Engineer: The target is a surface antigen domain-containing protein from Pseudomonadota.

Target sequence: MAIAIGGLFGAIAGNQIGQQLDEADRAMAGHSLQQSLETSPVGTASGWTNPDSGNSGQTVPTRTFATSNGTPCREFTTTVNVGGQSQEAYGTACRQADGSWKITN

Starting minibinder: SDEDDEDLDRMMFWLMEADAENPDEKASIQKQFAYLGNEGNRDAAYELLEESDTPEEFFEKFKELLQ

Here is the predicted structure of the unmutated complex.
């Protein structure tokens, strides 16, 4: 797990949803979030599935904008299926100079 | 409107692609992102999008607009 991905995933992992995910889930979720924010149009879900844990999730970007200083940002919702239950969270992330997305909630 | 939201999203994706493909143009691309971040600029940007068939064409025209 890259440091930039870990930073984004760390913010999610510090909440109730993240505490129910195992290490492999978190790696998949972090990678999927990065890919979704970089490539998914607003309204298009993309996600991950961990067959070993049975857990899964998806991210839907909900708004794309730029700051007046020229930083691209996206609002999104994330749904996680853990232990037979679905949980939803939302966030905002901004694109760093190295191409990674950092949650700025 | 929904059409304007889709157009902004498309322009943002095209600029993100240009940013990844043109590391020597970061200052220009940052100005283009900043231009889109100001609501008063959106009509001009939408017209530029309508005139462009490819991301490369959009990026080059946008660069000319801002020098």
């Amino acid at each position: 797990m890259a440091i930039a991905i870990g930073g984004l995933f760390g913010a999610i992992a510090g909440n109730q949803i993240g505490q129910q995910l195992d290490e492999a889930d978190r790696a998949m979720a972090g990678h999927s979030l990065q890919q979704s924010l970089e490539t998914s149009p607003v309204g298009t879900a993309s996600g991950w599935t961990n067959p070993d844990s049975g857990n899964s999730g998806q991210t839907v970007p909900t708004r794309t904008f730029a700051t007046s200083n020229g930083t691209p940002c996206r609002e999104f919702t994330t749904t996680v299926n853990v232990g037979g239950q679905s949980q939803e969270a939302y966030g905002t992330a901004c694109r760093q100079a190295d191409g990674s997305w950092k949650i700025t909630n | 409107s929904d059409e304007d939201d889709e157009d902004l999203d498309r322009m943002m994706f095209w600029l993100m692609e240009a940013d990844a493909e043109n590391p020597d143009e970061k200052a220009s691309i940052q100005k283009q992102f900043a231009y889109l971040g100001n609501e008063g600029n959106r009509d001009a940007a939408y017209e530029l999008l309508e005139e462009s068939d490819t991301p490369e064409e959009f990026f080059e025209k946008f660069k000319e607009l801002l020098q």

Analyst: Every structure and binding outcome here is a computed prediction, not an experimental measurement.

Engineer: The first trial changes the binder's methionine 12 to threonine and glycine 37 to tyrosine. What happens?

Analyst: A large predicted loss, with no reliable binding mode. Met12, in the first helix, rests on the target's Thr64, Ala66 and Pro72; Gly37, in the second, grazes its Ala66 and Thr67. Threonine may be too short, or tyrosine too bulky.

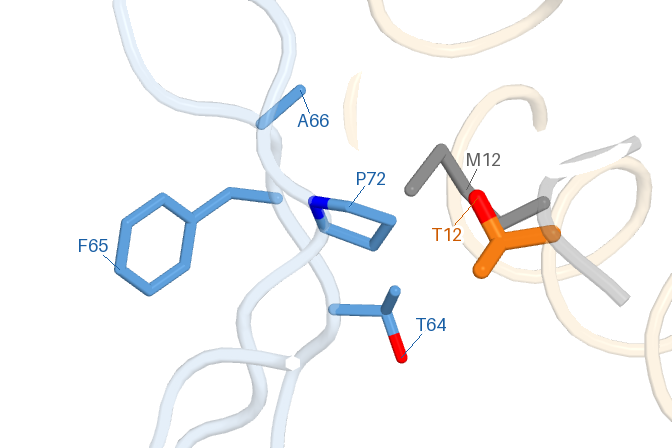
Methionine 12 to threonine, with the old side chain gray, the new one orange, and target Thr64, Phe65, Ala66 and Pro72 blue. Each close-up shows one of several predicted models, with close polar atoms joined by dashes; the description keeps to bonds found in a majority of the models.

Engineer: Alanine 20 to arginine, with glycine 37 to alanine?

Analyst: This is expected to be a much stronger binder and becomes the incumbent. Ala20 had no steady partner, whereas Arg20 forms a salt bridge with target Glu38, despite the like charge of target Arg95 nearby. Ala37 settles against target Ala66 and Thr67. Either substitution could contribute.

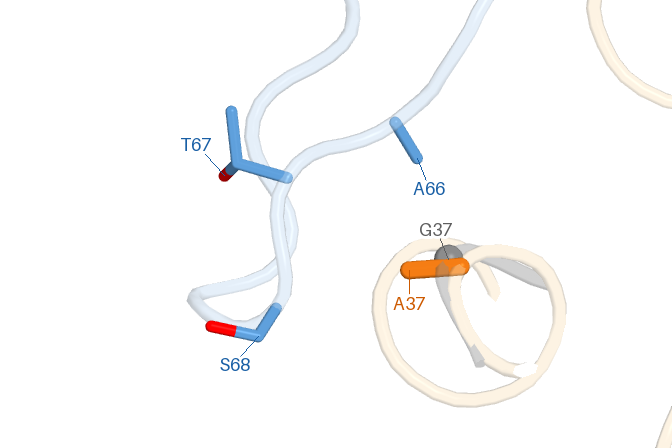
Glycine 37 to alanine, beside target Ala66, Thr67 and Ser68.

Engineer: Aspartate 9 to tyrosine and phenylalanine 13 to glutamine?

Analyst: Predicted binding is reduced. Asp9 hydrogen-bonds to target Thr64 and the Val42 backbone and pairs with Arg74; tyrosine merely leans on Pro41. Gln13 bonds to the target's Glu38 backbone but gives up phenylalanine's contacts with Ser40, Pro41 and Arg74. The new contacts apparently fail to compensate.

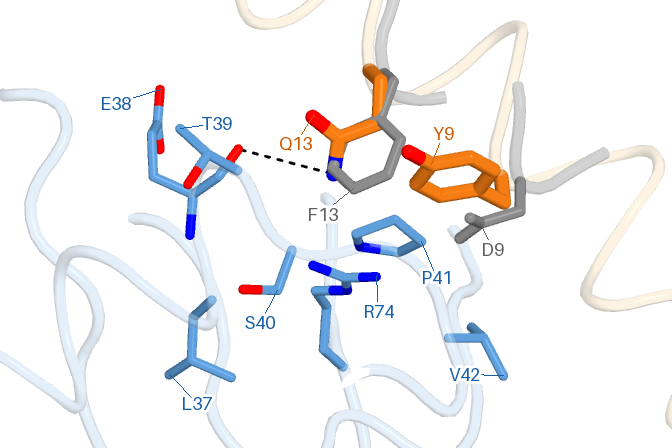
Aspartate 9 to tyrosine and phenylalanine 13 to glutamine, near target Glu38, Pro41, Val42 and Arg74.

Engineer: Aspartate 9 to leucine, with arginine 20 to leucine?

Analyst: Predicted binding falls sharply, and the placement becomes uncertain. Leucine cannot form the salt bridges to target Arg74 and Glu38, which probably matters.

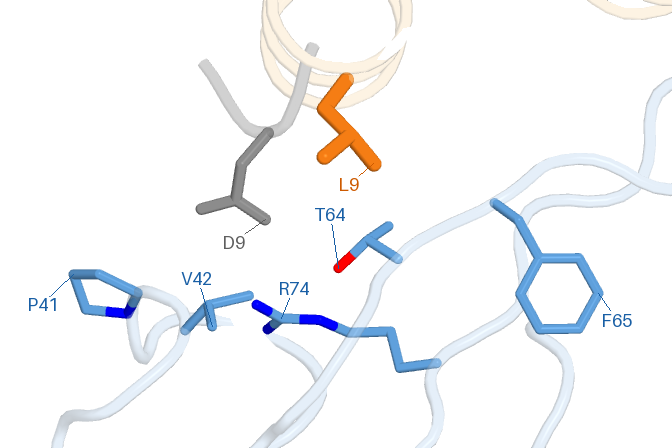
Aspartate 9 to leucine, near target Val42, Thr64 and Arg74.

Engineer: Alanine 34 to leucine and alanine 37 to isoleucine?

Analyst: A large predicted loss, without a dependable pose. Both alanines face the target's stretch from Ala66 to Gly70, where larger side chains may hold the second helix away.

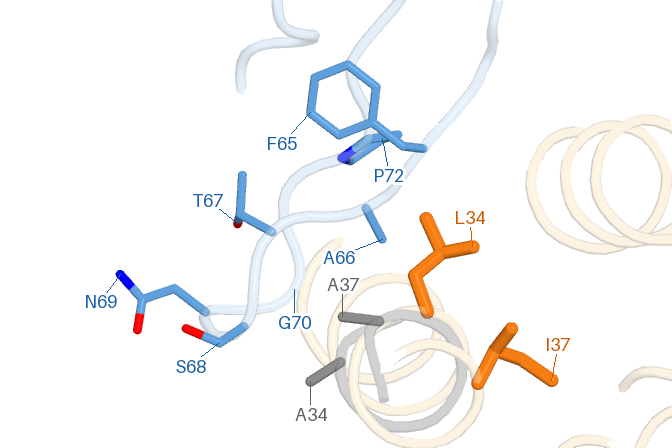
Alanine 34 to leucine and alanine 37 to isoleucine, overlaid on the earlier pose beside target Ala66 through Gly70.

Engineer: Lysine 26 to glutamate, with alanine 37 to glycine?

Analyst: That is expected to be a weaker binder. Position 26 loses its faint contact with target Ala97, and Gly37 only brushes the surface alanine rested on. This suggests the methyl group helps, though the charge reversal could also matter.

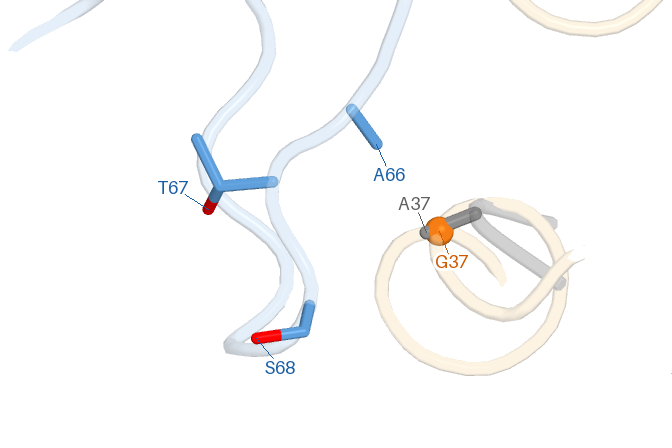
Alanine 37 to glycine, beside target Ala66, Thr67 and Ser68.

Engineer: Methionine 12 to isoleucine and tryptophan 14 to serine?

Analyst: Predicted binding is improved, and both carry forward. Ile12 keeps target Thr64, Phe65 and Ala66 while releasing Pro72, and binder Leu8 gains contact with Phe65. Neither residue at 14 steadily touches the target. Isoleucine may fit the strand better, but its effect is not isolated.

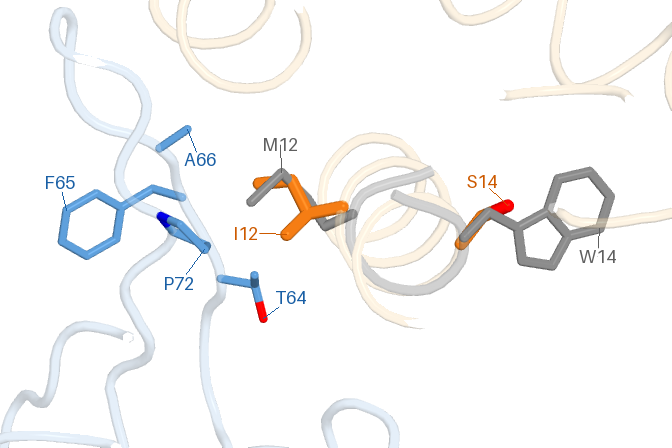
Methionine 12 to isoleucine and tryptophan 14 to serine, with target Thr64, Phe65, Ala66 and Pro72.

Engineer: Alanine 34 to proline, alone?

Analyst: The predicted loss is large, and no trustworthy pose emerges. Ala34 only skims target Thr67 through Gly70, but proline lacks a backbone amide hydrogen and probably distorts the second helix.

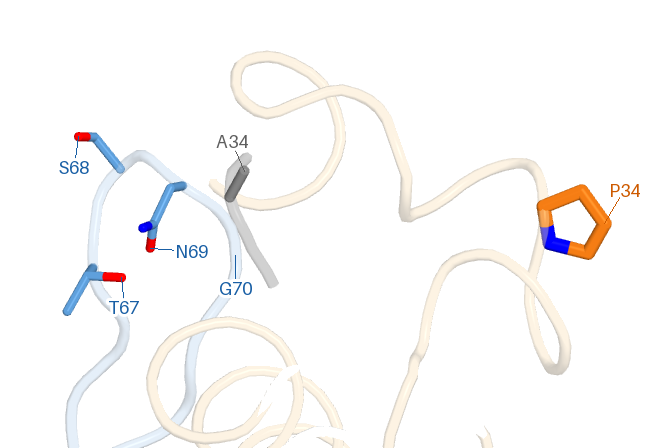
Alanine 34 to proline, overlaid on the earlier pose beside target Thr67 through Gly70.

Engineer: Phenylalanine 13 to serine, with phenylalanine 33 to arginine?

Analyst: A far weaker binder is expected. Phe13 covered target Thr39, Ser40 and Pro41, while Phe33 lay against Gly70 and Pro72. Neither polar replacement finds a steady partner and the binder shifts, suggesting that nonpolar contact holds it in place.

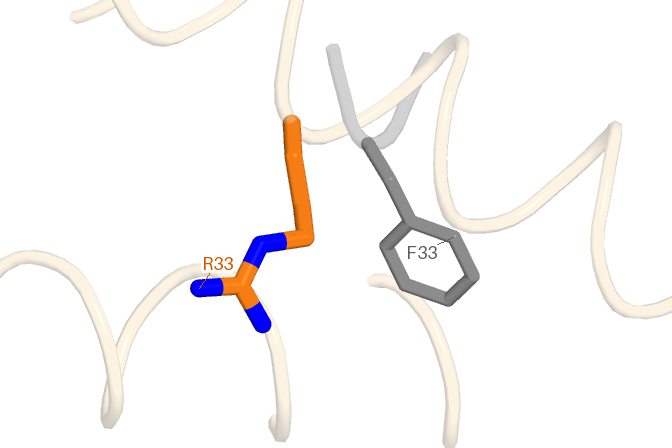
Phenylalanine 33 to arginine, with the old binder overlaid on the new pose and no target residue close enough to draw.

Engineer: Methionine 16 to leucine and alanine 34 to tyrosine?

Analyst: Predicted binding is greatly reduced. Leu16 keeps target Arg95 and Trp101, exchanging Glu38 for Pro72. Tyr34 reaches target Asn69, but binder Gln30 loses its hydrogen bond to that residue's backbone and its contact with Gly70. Crowding by tyrosine is plausible, though leucine may share the blame.

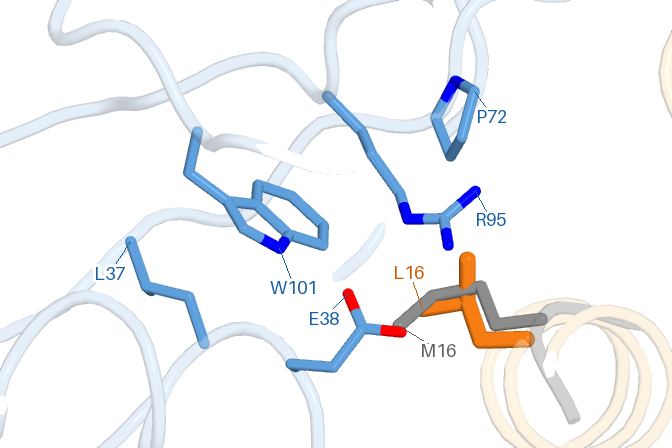
Methionine 16 to leucine, among target Glu38, Pro72, Arg95 and Trp101.

Engineer: Methionine 16 to threonine, with phenylalanine 33 to valine?

Analyst: A steep predicted loss, leaving the pose unresolved. Both replacements are shorter, so they may fall short of target Trp101 and Pro72, respectively.

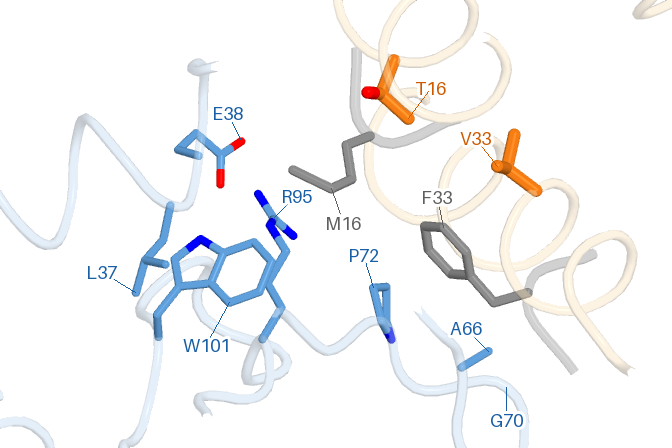
Methionine 16 to threonine and phenylalanine 33 to valine, near target Gly70, Pro72, Arg95 and Trp101.

Engineer: Aspartate 9 to histidine, with phenylalanine 33 to valine?

Analyst: This too is expected to be a much weaker binder, with no credible placement. Histidine lacks the negative charge that complements target Arg74, and valine offers Gly70 and Pro72 less surface than a ring.

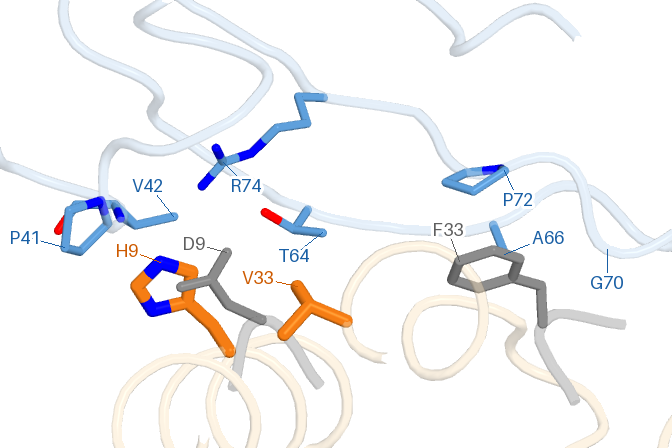
Aspartate 9 to histidine and phenylalanine 33 to valine, near target Thr64, Gly70, Pro72 and Arg74.

Engineer: Methionine 16 to lysine and aspartate 19 to threonine?

Analyst: Predicted binding drops heavily, and the pose is uncertain. Asp19's salt bridge with target Arg95 is no longer possible, while lysine would bring a positive charge beside that same arginine.

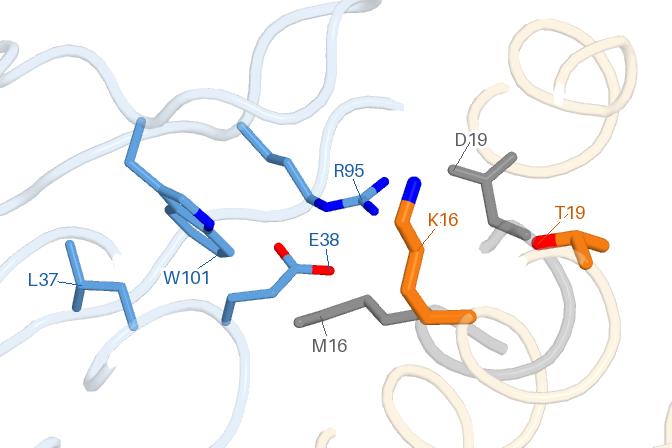
Methionine 16 to lysine and aspartate 19 to threonine, overlaid on the earlier pose near target Glu38, Arg95 and Trp101.

Engineer: Phenylalanine 13 to leucine?

Analyst: A predicted gain, making this the incumbent. Leucine touches the same target residues, Thr39, Ser40 and Pro41, and binder Met16 now reaches Pro72, although Arg20 loses a hydrogen bond to the Glu38 backbone. A smaller hydrophobic side chain may let the helix seat better.

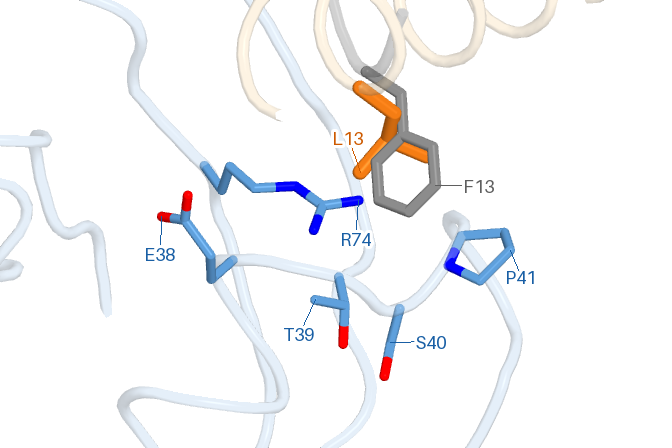
Phenylalanine 13 to leucine, against target Thr39, Ser40 and Pro41.

Engineer: Leucine 8 to isoleucine, with leucine 13 to phenylalanine?

Analyst: Predicted binding is reduced. Ile8 loses leucine's light touch on target Phe65. Phe13 adds contact with target Arg74, but binder Arg20 lies close to the like-charged Arg95. The result agrees with the preference for leucine at 13.

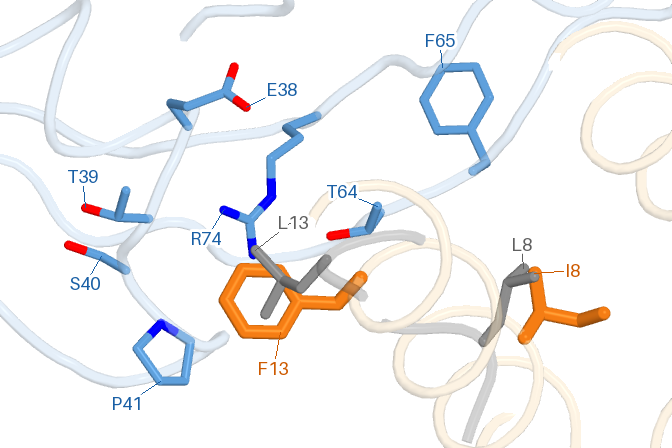
Leucine 13 to phenylalanine and leucine 8 to isoleucine, near target Pro41, Thr64, Phe65 and Arg74.

Engineer: Arginine 20 to lysine?

Analyst: Predicted binding is essentially unchanged, so the incumbent keeps arginine. Lysine preserves the salt bridge and contact with target Glu38, suggesting that either long, positive side chain serves.

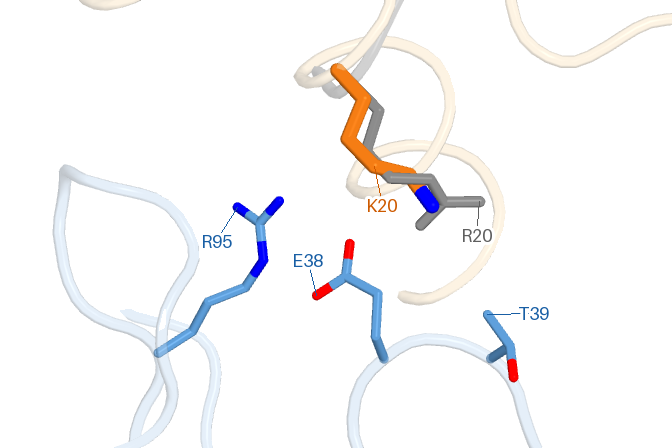
Arginine 20 to lysine, near target Glu38, Thr39 and Arg95.

Engineer: Aspartate 19 to lysine and phenylalanine 33 to isoleucine?

Analyst: A large predicted loss, with no settled binding mode. Lysine would repel target Arg95 where aspartate attracted it, and isoleucine may cover Gly70 and Pro72 less well than the flat ring.

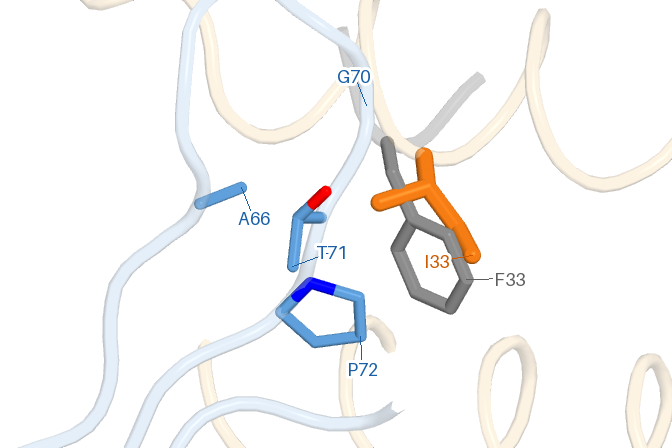
Phenylalanine 33 to isoleucine, overlaid on the earlier pose near target Ala66, Gly70 and Pro72.

Engineer: Methionine 16 to aspartate?

Analyst: On its own, this is expected to make a far weaker binder, and its placement is unreliable. Methionine lies among target Glu38, Pro72, Arg95 and Trp101. Even with an arginine nearby, that site apparently needs nonpolar reach more than a short acid.

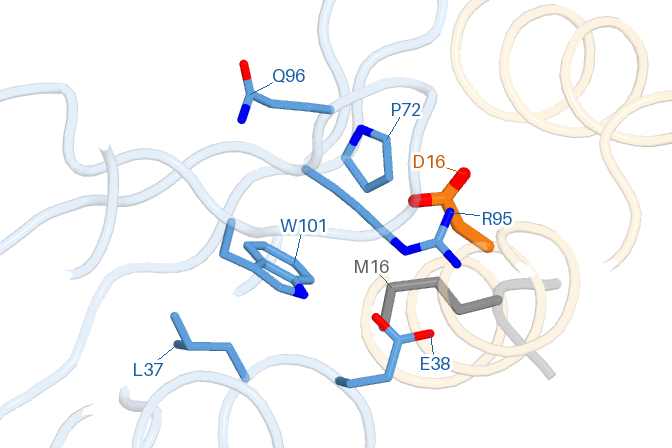
Methionine 16 to aspartate, overlaid on the earlier pose among target Glu38, Pro72, Arg95 and Trp101.

Engineer: Methionine 16 to histidine, with glutamine 30 to tyrosine?

Analyst: Predicted binding is sharply reduced, with no convincing pose. Histidine is more polar and less pliable than methionine, and tyrosine probably cannot reproduce glutamine's hydrogen bond to the target's Asn69 backbone.

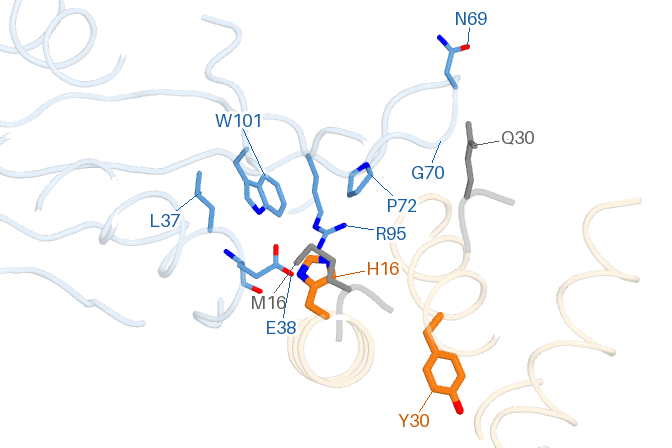
Methionine 16 to histidine and glutamine 30 to tyrosine, near target Asn69, Gly70, Arg95 and Trp101.

Engineer: Which design comes out best overall?

Analyst: The incumbent carrying Ile12, Leu13, Ser14, Arg20 and Ala37. It is expected to be a much stronger binder than the start, and its interface is confidently modelled.

Final sequence: SDEDDEDLDRMILSLMEADRENPDEKASIQKQFAYLANEGNRDAAYELLEESDTPEEFFEKFKELLQ

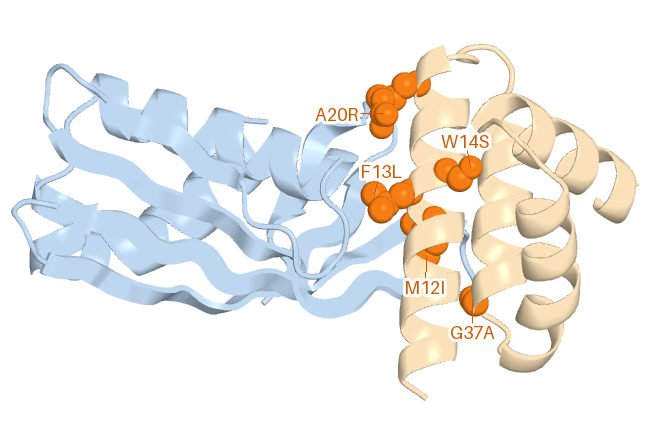
The final complex, with the target pale blue, the binder pale orange and side chains that differ from the start as orange spheres.

Engineer: What does this target want from a binder?

Analyst: The predictions favor a first helix with hydrophobic residues between charged anchors. Binder Ile12 meets target Thr64 and Phe65, Leu13 covers Thr39 through Pro41, and the flexible Met16 reaches Pro72 and Trp101. Around them, binder Asp9 pairs with target Arg74 and hydrogen-bonds to Thr64 and Val42, Asp19 pairs with Arg95, and arginine or lysine at 20 pairs with Glu38.

On the second helix, they favor Gln30 for the target's Asn69 backbone, Phe33 over Gly70 and Pro72, and small alanines at 34 and 37. They disfavor aspartate at 16 and proline at 34. With less certainty, because those substitutions came in pairs, they also argue against removing the charged anchors, putting polar residues at 13, replacing the ring at 33, or adding bulk at 34 and 37.